# Shaping a minibinder for a Nonomuraea alpha/beta fold hydrolase

We begin with a 64-residue minibinder that rests two of its helices against an alpha/beta fold hydrolase from Nonomuraea.

The target sequence: MRAVHGRAQSRPVRHDETVLPVAGSLVRAYRAGAGTELVLLHGGRPGGGSGGGPDAGSGGGSGGARQAWEPVWTILARHARVTAPDLPGFGGTPTGGTVPTLTGYAAWLRTFLDACAIDRAALAGMSLGGGIALRAALDMPHRISRVAVCGRLDRRLDGVACPVLVLSGAPCRVADELAAFLCTAKGR

The starting binder: MTKEEEDLTEAIISLELNLEKLSLEEKKEAIKRIKELAKKVEGVEGEEQHFAMVKYHEEEIKKQ

Modelled complex:
């Protein structure tokens, strides 16, 4: 039954689940595709309403990066090497002492990028993940090539040097626009 | 995502991205608004990360 009959060869683009050490804590992440690095940051309310702490998002229901990005995964993975971590305190990633601020999450993201051997990446963030992406672009501009945010933001984006796109709506409704923006400056 | 959830998220992001520009009184007012918005969102289980963020900023303000 588990032979590589049609199921594995005919499947949509699957993400490879991985668990990697980041700053003394284990991070669950999902990867697929090839090419330009794209990192996806989920929001603060991964469906199911889970709270903080180790294994948060997973204990109270669905949560984390897999659920958040599943609707657009295949489209994005056709255009980039996609990496989507469970943020500290969500899904399969413990809080790990991360300070609960955008600055704290951005500092964590720096260490996550290092652990993945990602020198520079485009970021897409939904909801709170969009804030993390913007904070990261402010704090480490040389590591972030562009930022897309799915959600609503205050229009005061002073100081962000890279291109920024803000889209109203869930990622599944704007997937083509996300892909076009995130891959437009390829090679720059 | 509901309007209430969008309002809450936008308020938190705005506070965090503008911390250096905000006076102490503006920070206090932003935190007050965020707490009011958090009460309008679903059950407490879904808000814990937002409350952790607010609590952090409240404690930092006490040090000023």

Every structure and every conclusion about binding here is computed, not measured.

On the binder's first helix, I13, E16 and L17 gather around target L102, while acidic side chains pair with target R45 and R152. On its third helix, Q49, A52, M53 and Y56 lie along target F90, Y105 and the stretch from V99 to L102. We compare each variant with the best design so far.

## E16Y

Our first replacement puts tyrosine at binder E16, which lies against target T101 and L102 and hydrogen-bonds to the L102 backbone. The prediction suggests much poorer binding. The variant finds no reliable placement, so we cannot read its contacts. Perhaps the ring cannot reproduce glutamate's backbone bond.

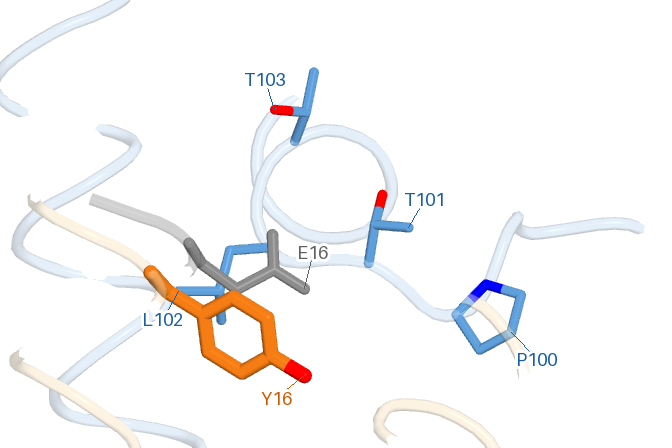
E16Y beside target T101 and L102, with the old side chain gray, the new one orange and target residues blue. Here and below, any dashes link polar atoms that lie close in one sampled model; only those that persist from model to model count as bonds in the text.

## E6Q

Binder E6 forms a salt bridge with target R152, and glutamine removes its charge. Predicted affinity is maintained. Q6 only grazes the arginine, so this bridge seems dispensable on its own. We keep the starting design.

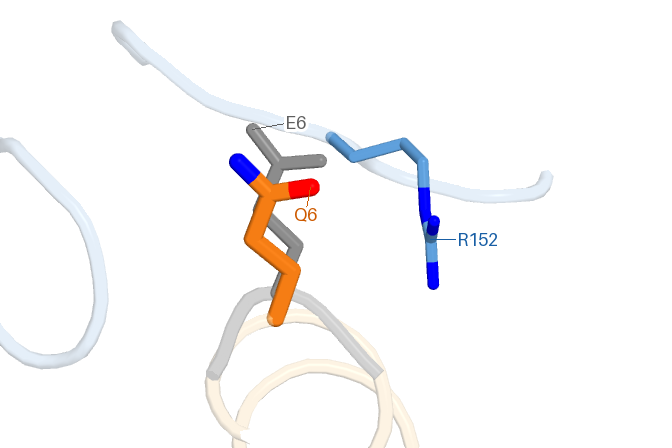
E6Q near target R152.

## A52Q

Next, binder A52, which rests on target P100, becomes glutamine. This leaves the modelled binder about as sticky as before. Q52 meets the same proline, apparently with room to spare but nothing to gain, so alanine stays.

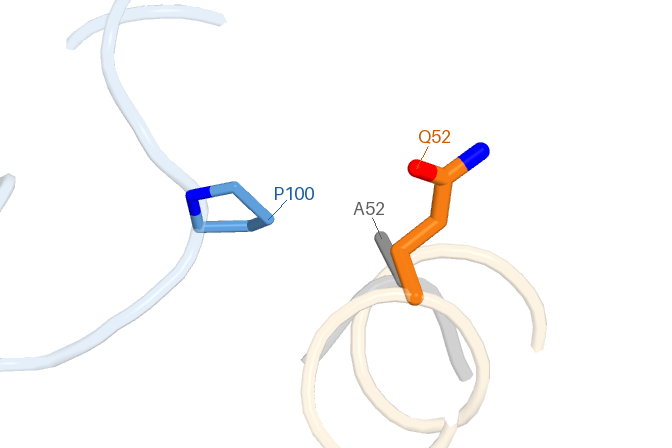
A52Q beside target P100.

## E16V

Now valine replaces binder E16, with its hold on target T101 and L102. After this replacement, the binder is expected to bind far more loosely. Again there is no trustworthy arrangement to inspect. Valine cannot make a side-chain hydrogen bond, and its failure alongside tyrosine suggests that bulk alone is not the problem.

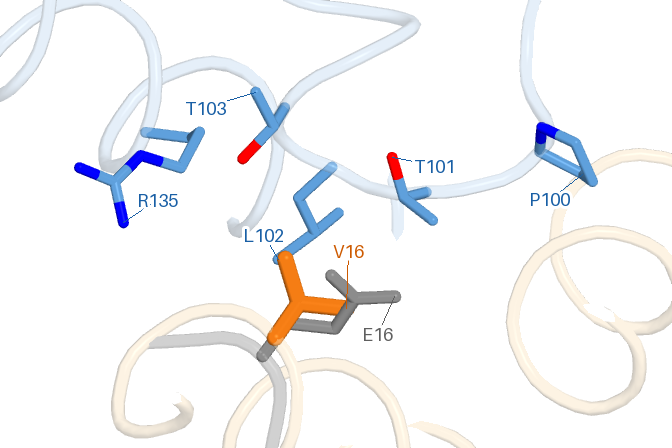
E16V near target T101 and L102, with the variant laid onto the earlier design's pose.

## D7Y

Binder D7, another salt-bridge partner of target R152, becomes tyrosine. The calculation points to poorer binding. Y7 leans on the arginine, but binder E6 loses its bridge as well. Giving up both charge pairs may cost more than the ring returns, so we keep D7.

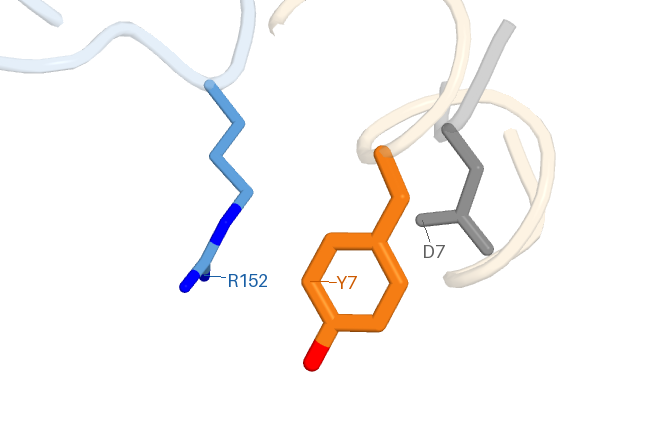
D7Y beside target R152.

## Y56F

Binder Y56 lies against target V99 and T101, and phenylalanine removes only its hydroxyl. Computed affinity holds steady. F56 keeps both contacts, suggesting that the ring does the work here. With no gain, tyrosine stays.

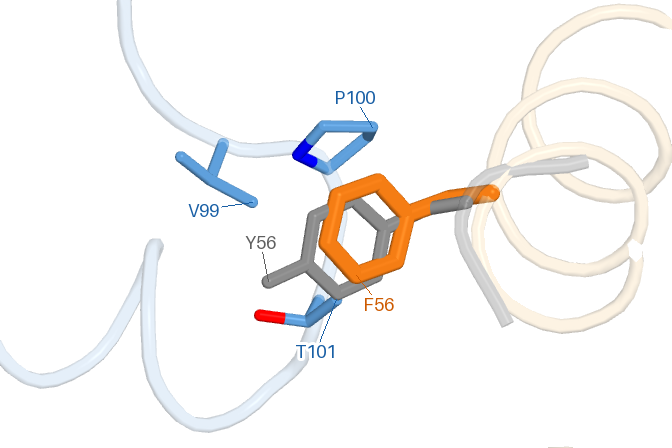
Y56F against target V99, P100 and T101.

## E16Q

Glutamine keeps the shape of binder E16, the hydrogen-bond partner of target L102, but drops its charge. This makes the modelled binder less sticky. The penalty is milder than with tyrosine or valine, though the placement is still uncertain. L102 sits where a target loop turns into helix, and a negative carboxylate may suit an exposed backbone NH there better than a neutral amide does.

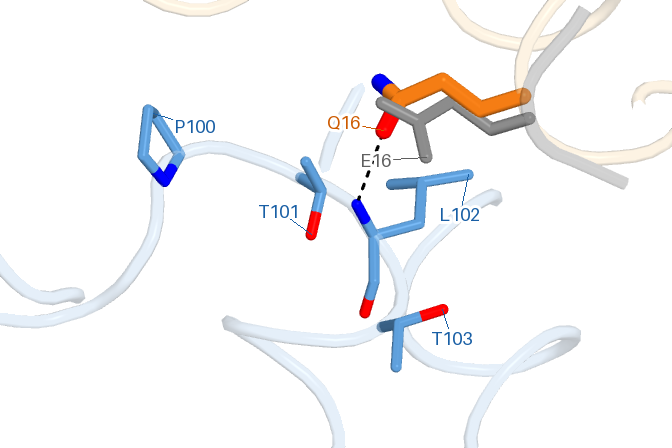
E16Q near target T101 and L102.

## E45R and H50S

Two binder replacements come together here. E45, in a loop, only brushes target G49, S50 and G51, while H50 has no lasting contact. After E45R and H50S, the model expects looser binding. Neither new residue settles on the target, and binder M53 loses touch with target L102. The effect may be indirect, and we cannot assign it to either replacement. Both are dropped.

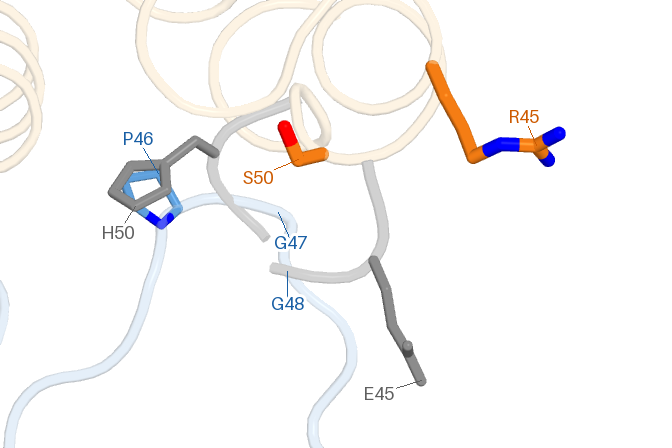
E45R and H50S with target P46, G47 and G48, the old binder laid onto the new pose.

## E10N and L17F

Binder E10 forms a salt bridge with target R152, touches L153 and hydrogen-bonds to the D154 backbone. Binder L17 rests on target L102, L134 and R135. With asparagine and phenylalanine in their places, the prediction suggests better binding.

N10 hydrogen-bonds to the backbones of target R152 and D154 and lies against L153 and D154. F17 keeps leucine's partners and also reaches target L138 and L157. The ring plausibly fills this largely hydrophobic patch more fully, while the amide suits backbone groups, but we cannot divide the credit. Both enter the best design so far.

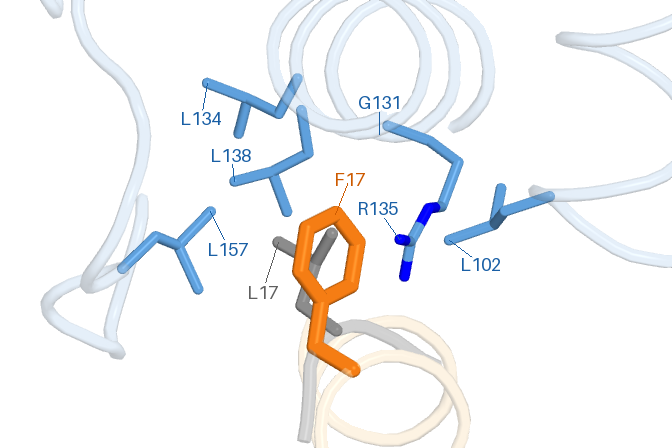
L17F among target L102, L134, R135, L138 and L157.

## E16K

On this updated design, lysine reverses the charge of binder E16, still set against target T101 and L102. Predicted affinity falls sharply, and no dependable complex emerges. Lysine cannot accept a hydrogen bond from a backbone NH, which fits our reading that this spot favors a carboxylate. E16 stays.

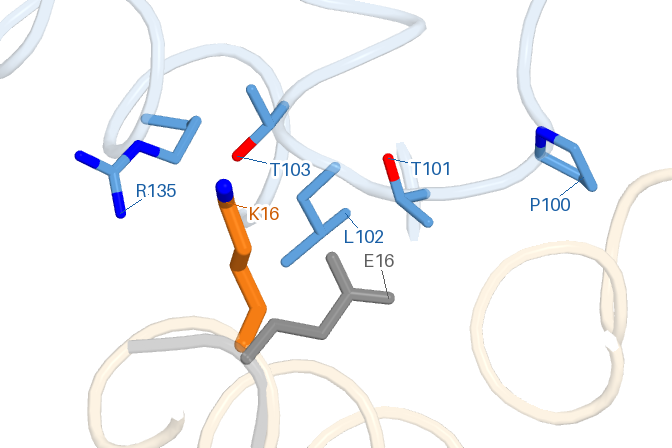
E16K near target T101 and L102, with the variant laid onto the earlier design's pose.

## S14E

Binder S14 makes only glancing contact with target R155, and here it becomes glutamate. This renders the modelled binder stickier. E14 has no persistent contact in this model, although binder T9 gains a hydrogen bond to the target's L128 backbone. Attraction to the nearby arginine, or a steadier helix, might help, but the contacts do not settle it. We carry E14 forward.

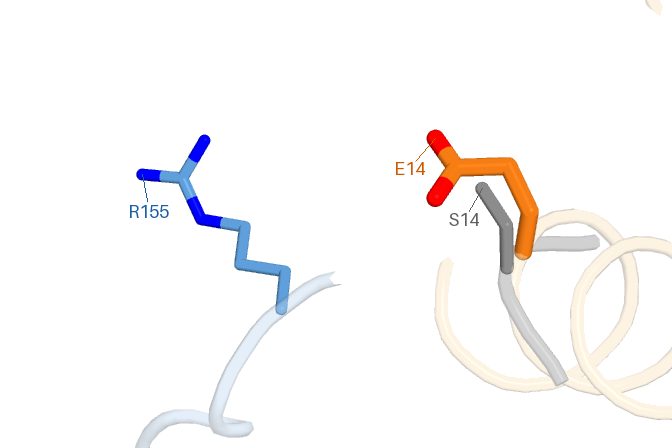
S14E near target R155.

## V44L

Binder V44, a loop residue with no regular partner on the target, grows to leucine. After this replacement, the binder is predicted to bind as before. L44 finds no partner either, which probably explains the indifference. We retain valine.

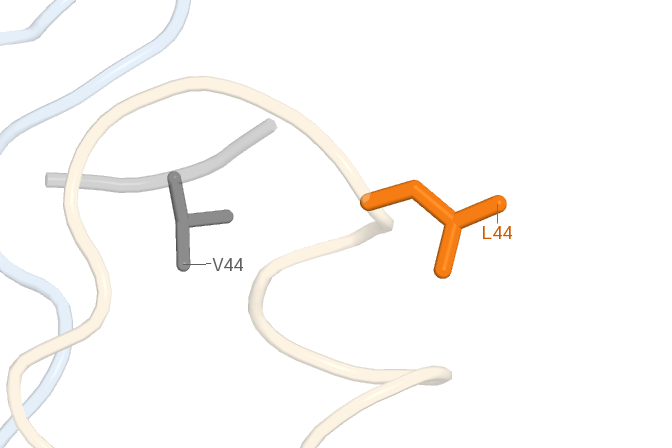
V44L, with the old binder laid onto the new pose and no target residue close enough to draw.

## E47F

In the same binder loop, E47 also lacks a stable contact, and it becomes phenylalanine. The calculation points to better binding. F47 settles against target G44 and R45. Glycine leaves backbone exposed and arginine offers a flat, charged face, both plausible resting places for an aromatic ring.

The binder's first helix adjusts too. T9, I13 and F17 gain contacts with target L128, L102 and R155 respectively, while M1 leaves target M126 and E6 leaves R152. F47 joins the best design so far.

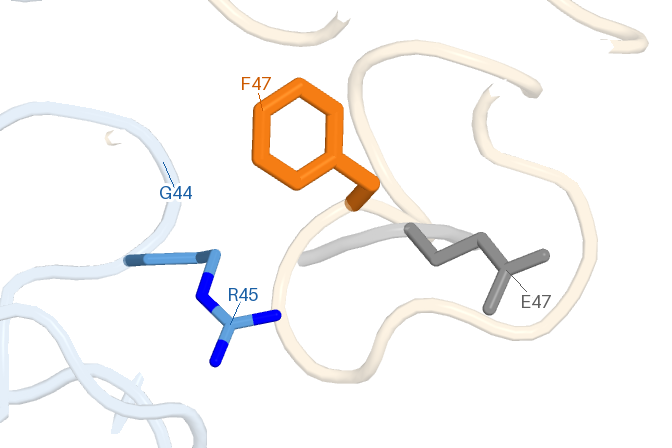
E47F against target G44 and R45.

## G46E and M53V

Binder G46 skims target G44, R45, S62 and F90, while binder M53 lies among target P100, T101, L102, Y105 and L128. With glutamate and valine in their places, computed affinity drops steeply.

The binder shifts on the target. E46 gains a salt bridge with R45, but V53 scarcely reaches P100 and T101. Binder V44 and Q49 also lose contact with target R45 and G89, respectively. Valine is probably too short for methionine's niche, though losing a flexible glycine could also strain the loop. We cannot separate the two, and keep neither.

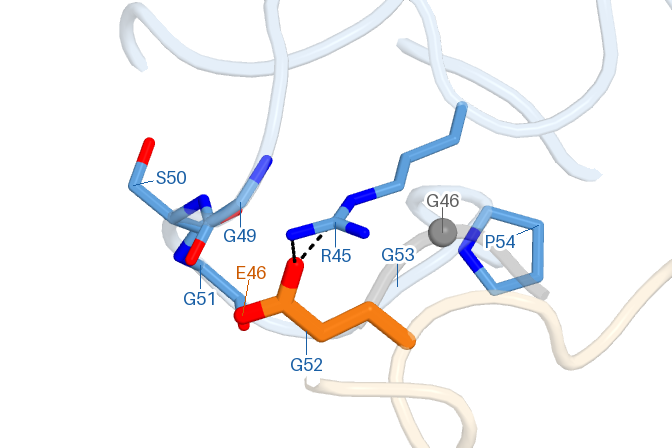
G46E beside target R45 and the stretch from G49 to P54.

## E14K and Y56F

In the best design so far, binder E14 now touches target R155 and hydrogen-bonds to its backbone, and binder Y56 covers target V99, P100 and T101. Substituting lysine and phenylalanine leaves the modelled binder no more or less sticky.

K14 loses hold of R155, F56 keeps all three partners, and binder E6 regains its salt bridge with target R152. That bridge might offset a loss, but the result cautions us against crediting the earlier S14E gain to negative charge. Neither replacement is adopted.

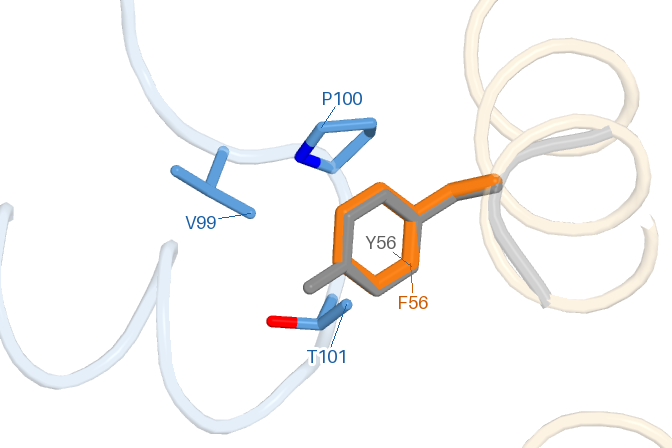
Y56F against target V99, P100 and T101.

## Q49P

Binder Q49 rests on target G89 and F90 and hydrogen-bonds to Y105. After its replacement by proline, the binder is expected to bind far more loosely. P49 keeps only the F90 contact, and binder M53 also loses target Y105. Proline cannot supply glutamine's hydrogen bond and may distort the third helix, so Q49 stays.

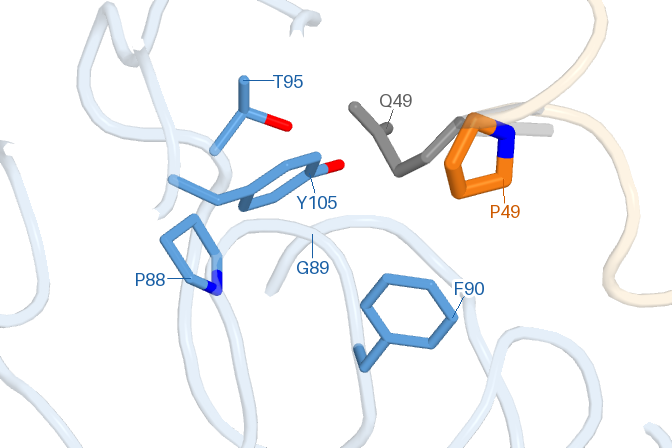
Q49P near target G89, F90 and Y105.

## What this target wants

The best design overall carries E10N, S14E, L17F and E47F. It is predicted to bind far better than the start, with a confidently modelled interface.

Its sequence: MTKEEEDLTNAIIELEFNLEKLSLEEKKEAIKRIKELAKKVEGVEGFEQHFAMVKYHEEEIKKQ

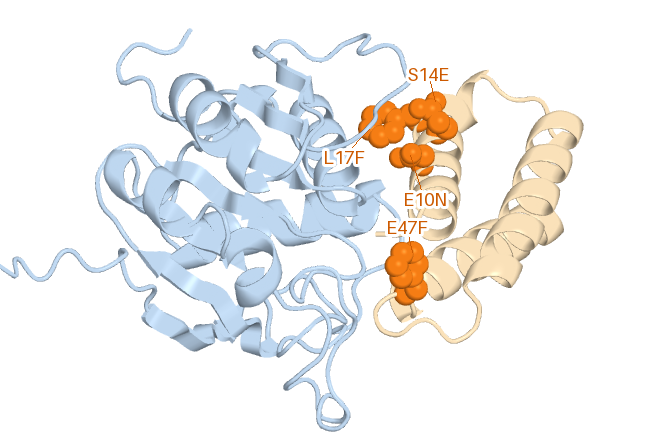
The whole final complex, with the target pale blue, the binder pale orange and side chains that differ from the start as orange spheres.

The predictions favor a binder built around target L102. Above all, they favor glutamate at binder position 16, bonded to that residue's backbone, since all four alternatives fare worse. Around it, the models place hydrophobic binder side chains: I13, a long methionine at 53, and phenylalanine at 17 reaching toward target L134 and L138. The support for F17 is shared with N10, and the evidence for M53 comes from a paired replacement too.

Farther out, the predictions favor glutamine at binder position 49 for target Y105, and an aromatic ring at 47 for target G44 and R45. Either tyrosine or phenylalanine serves at 56. Glutamate beats serine at 14, for uncertain reasons, while positions 6, 44 and 52 tolerate the replacements tried.

The models argue against losing the carboxylate at 16, putting proline at 49, or trading D7 for tyrosine, and against the pairs E45R with H50S and G46E with M53V. Individual salt bridges appear to matter less here than close packing and well-placed hydrogen bonds.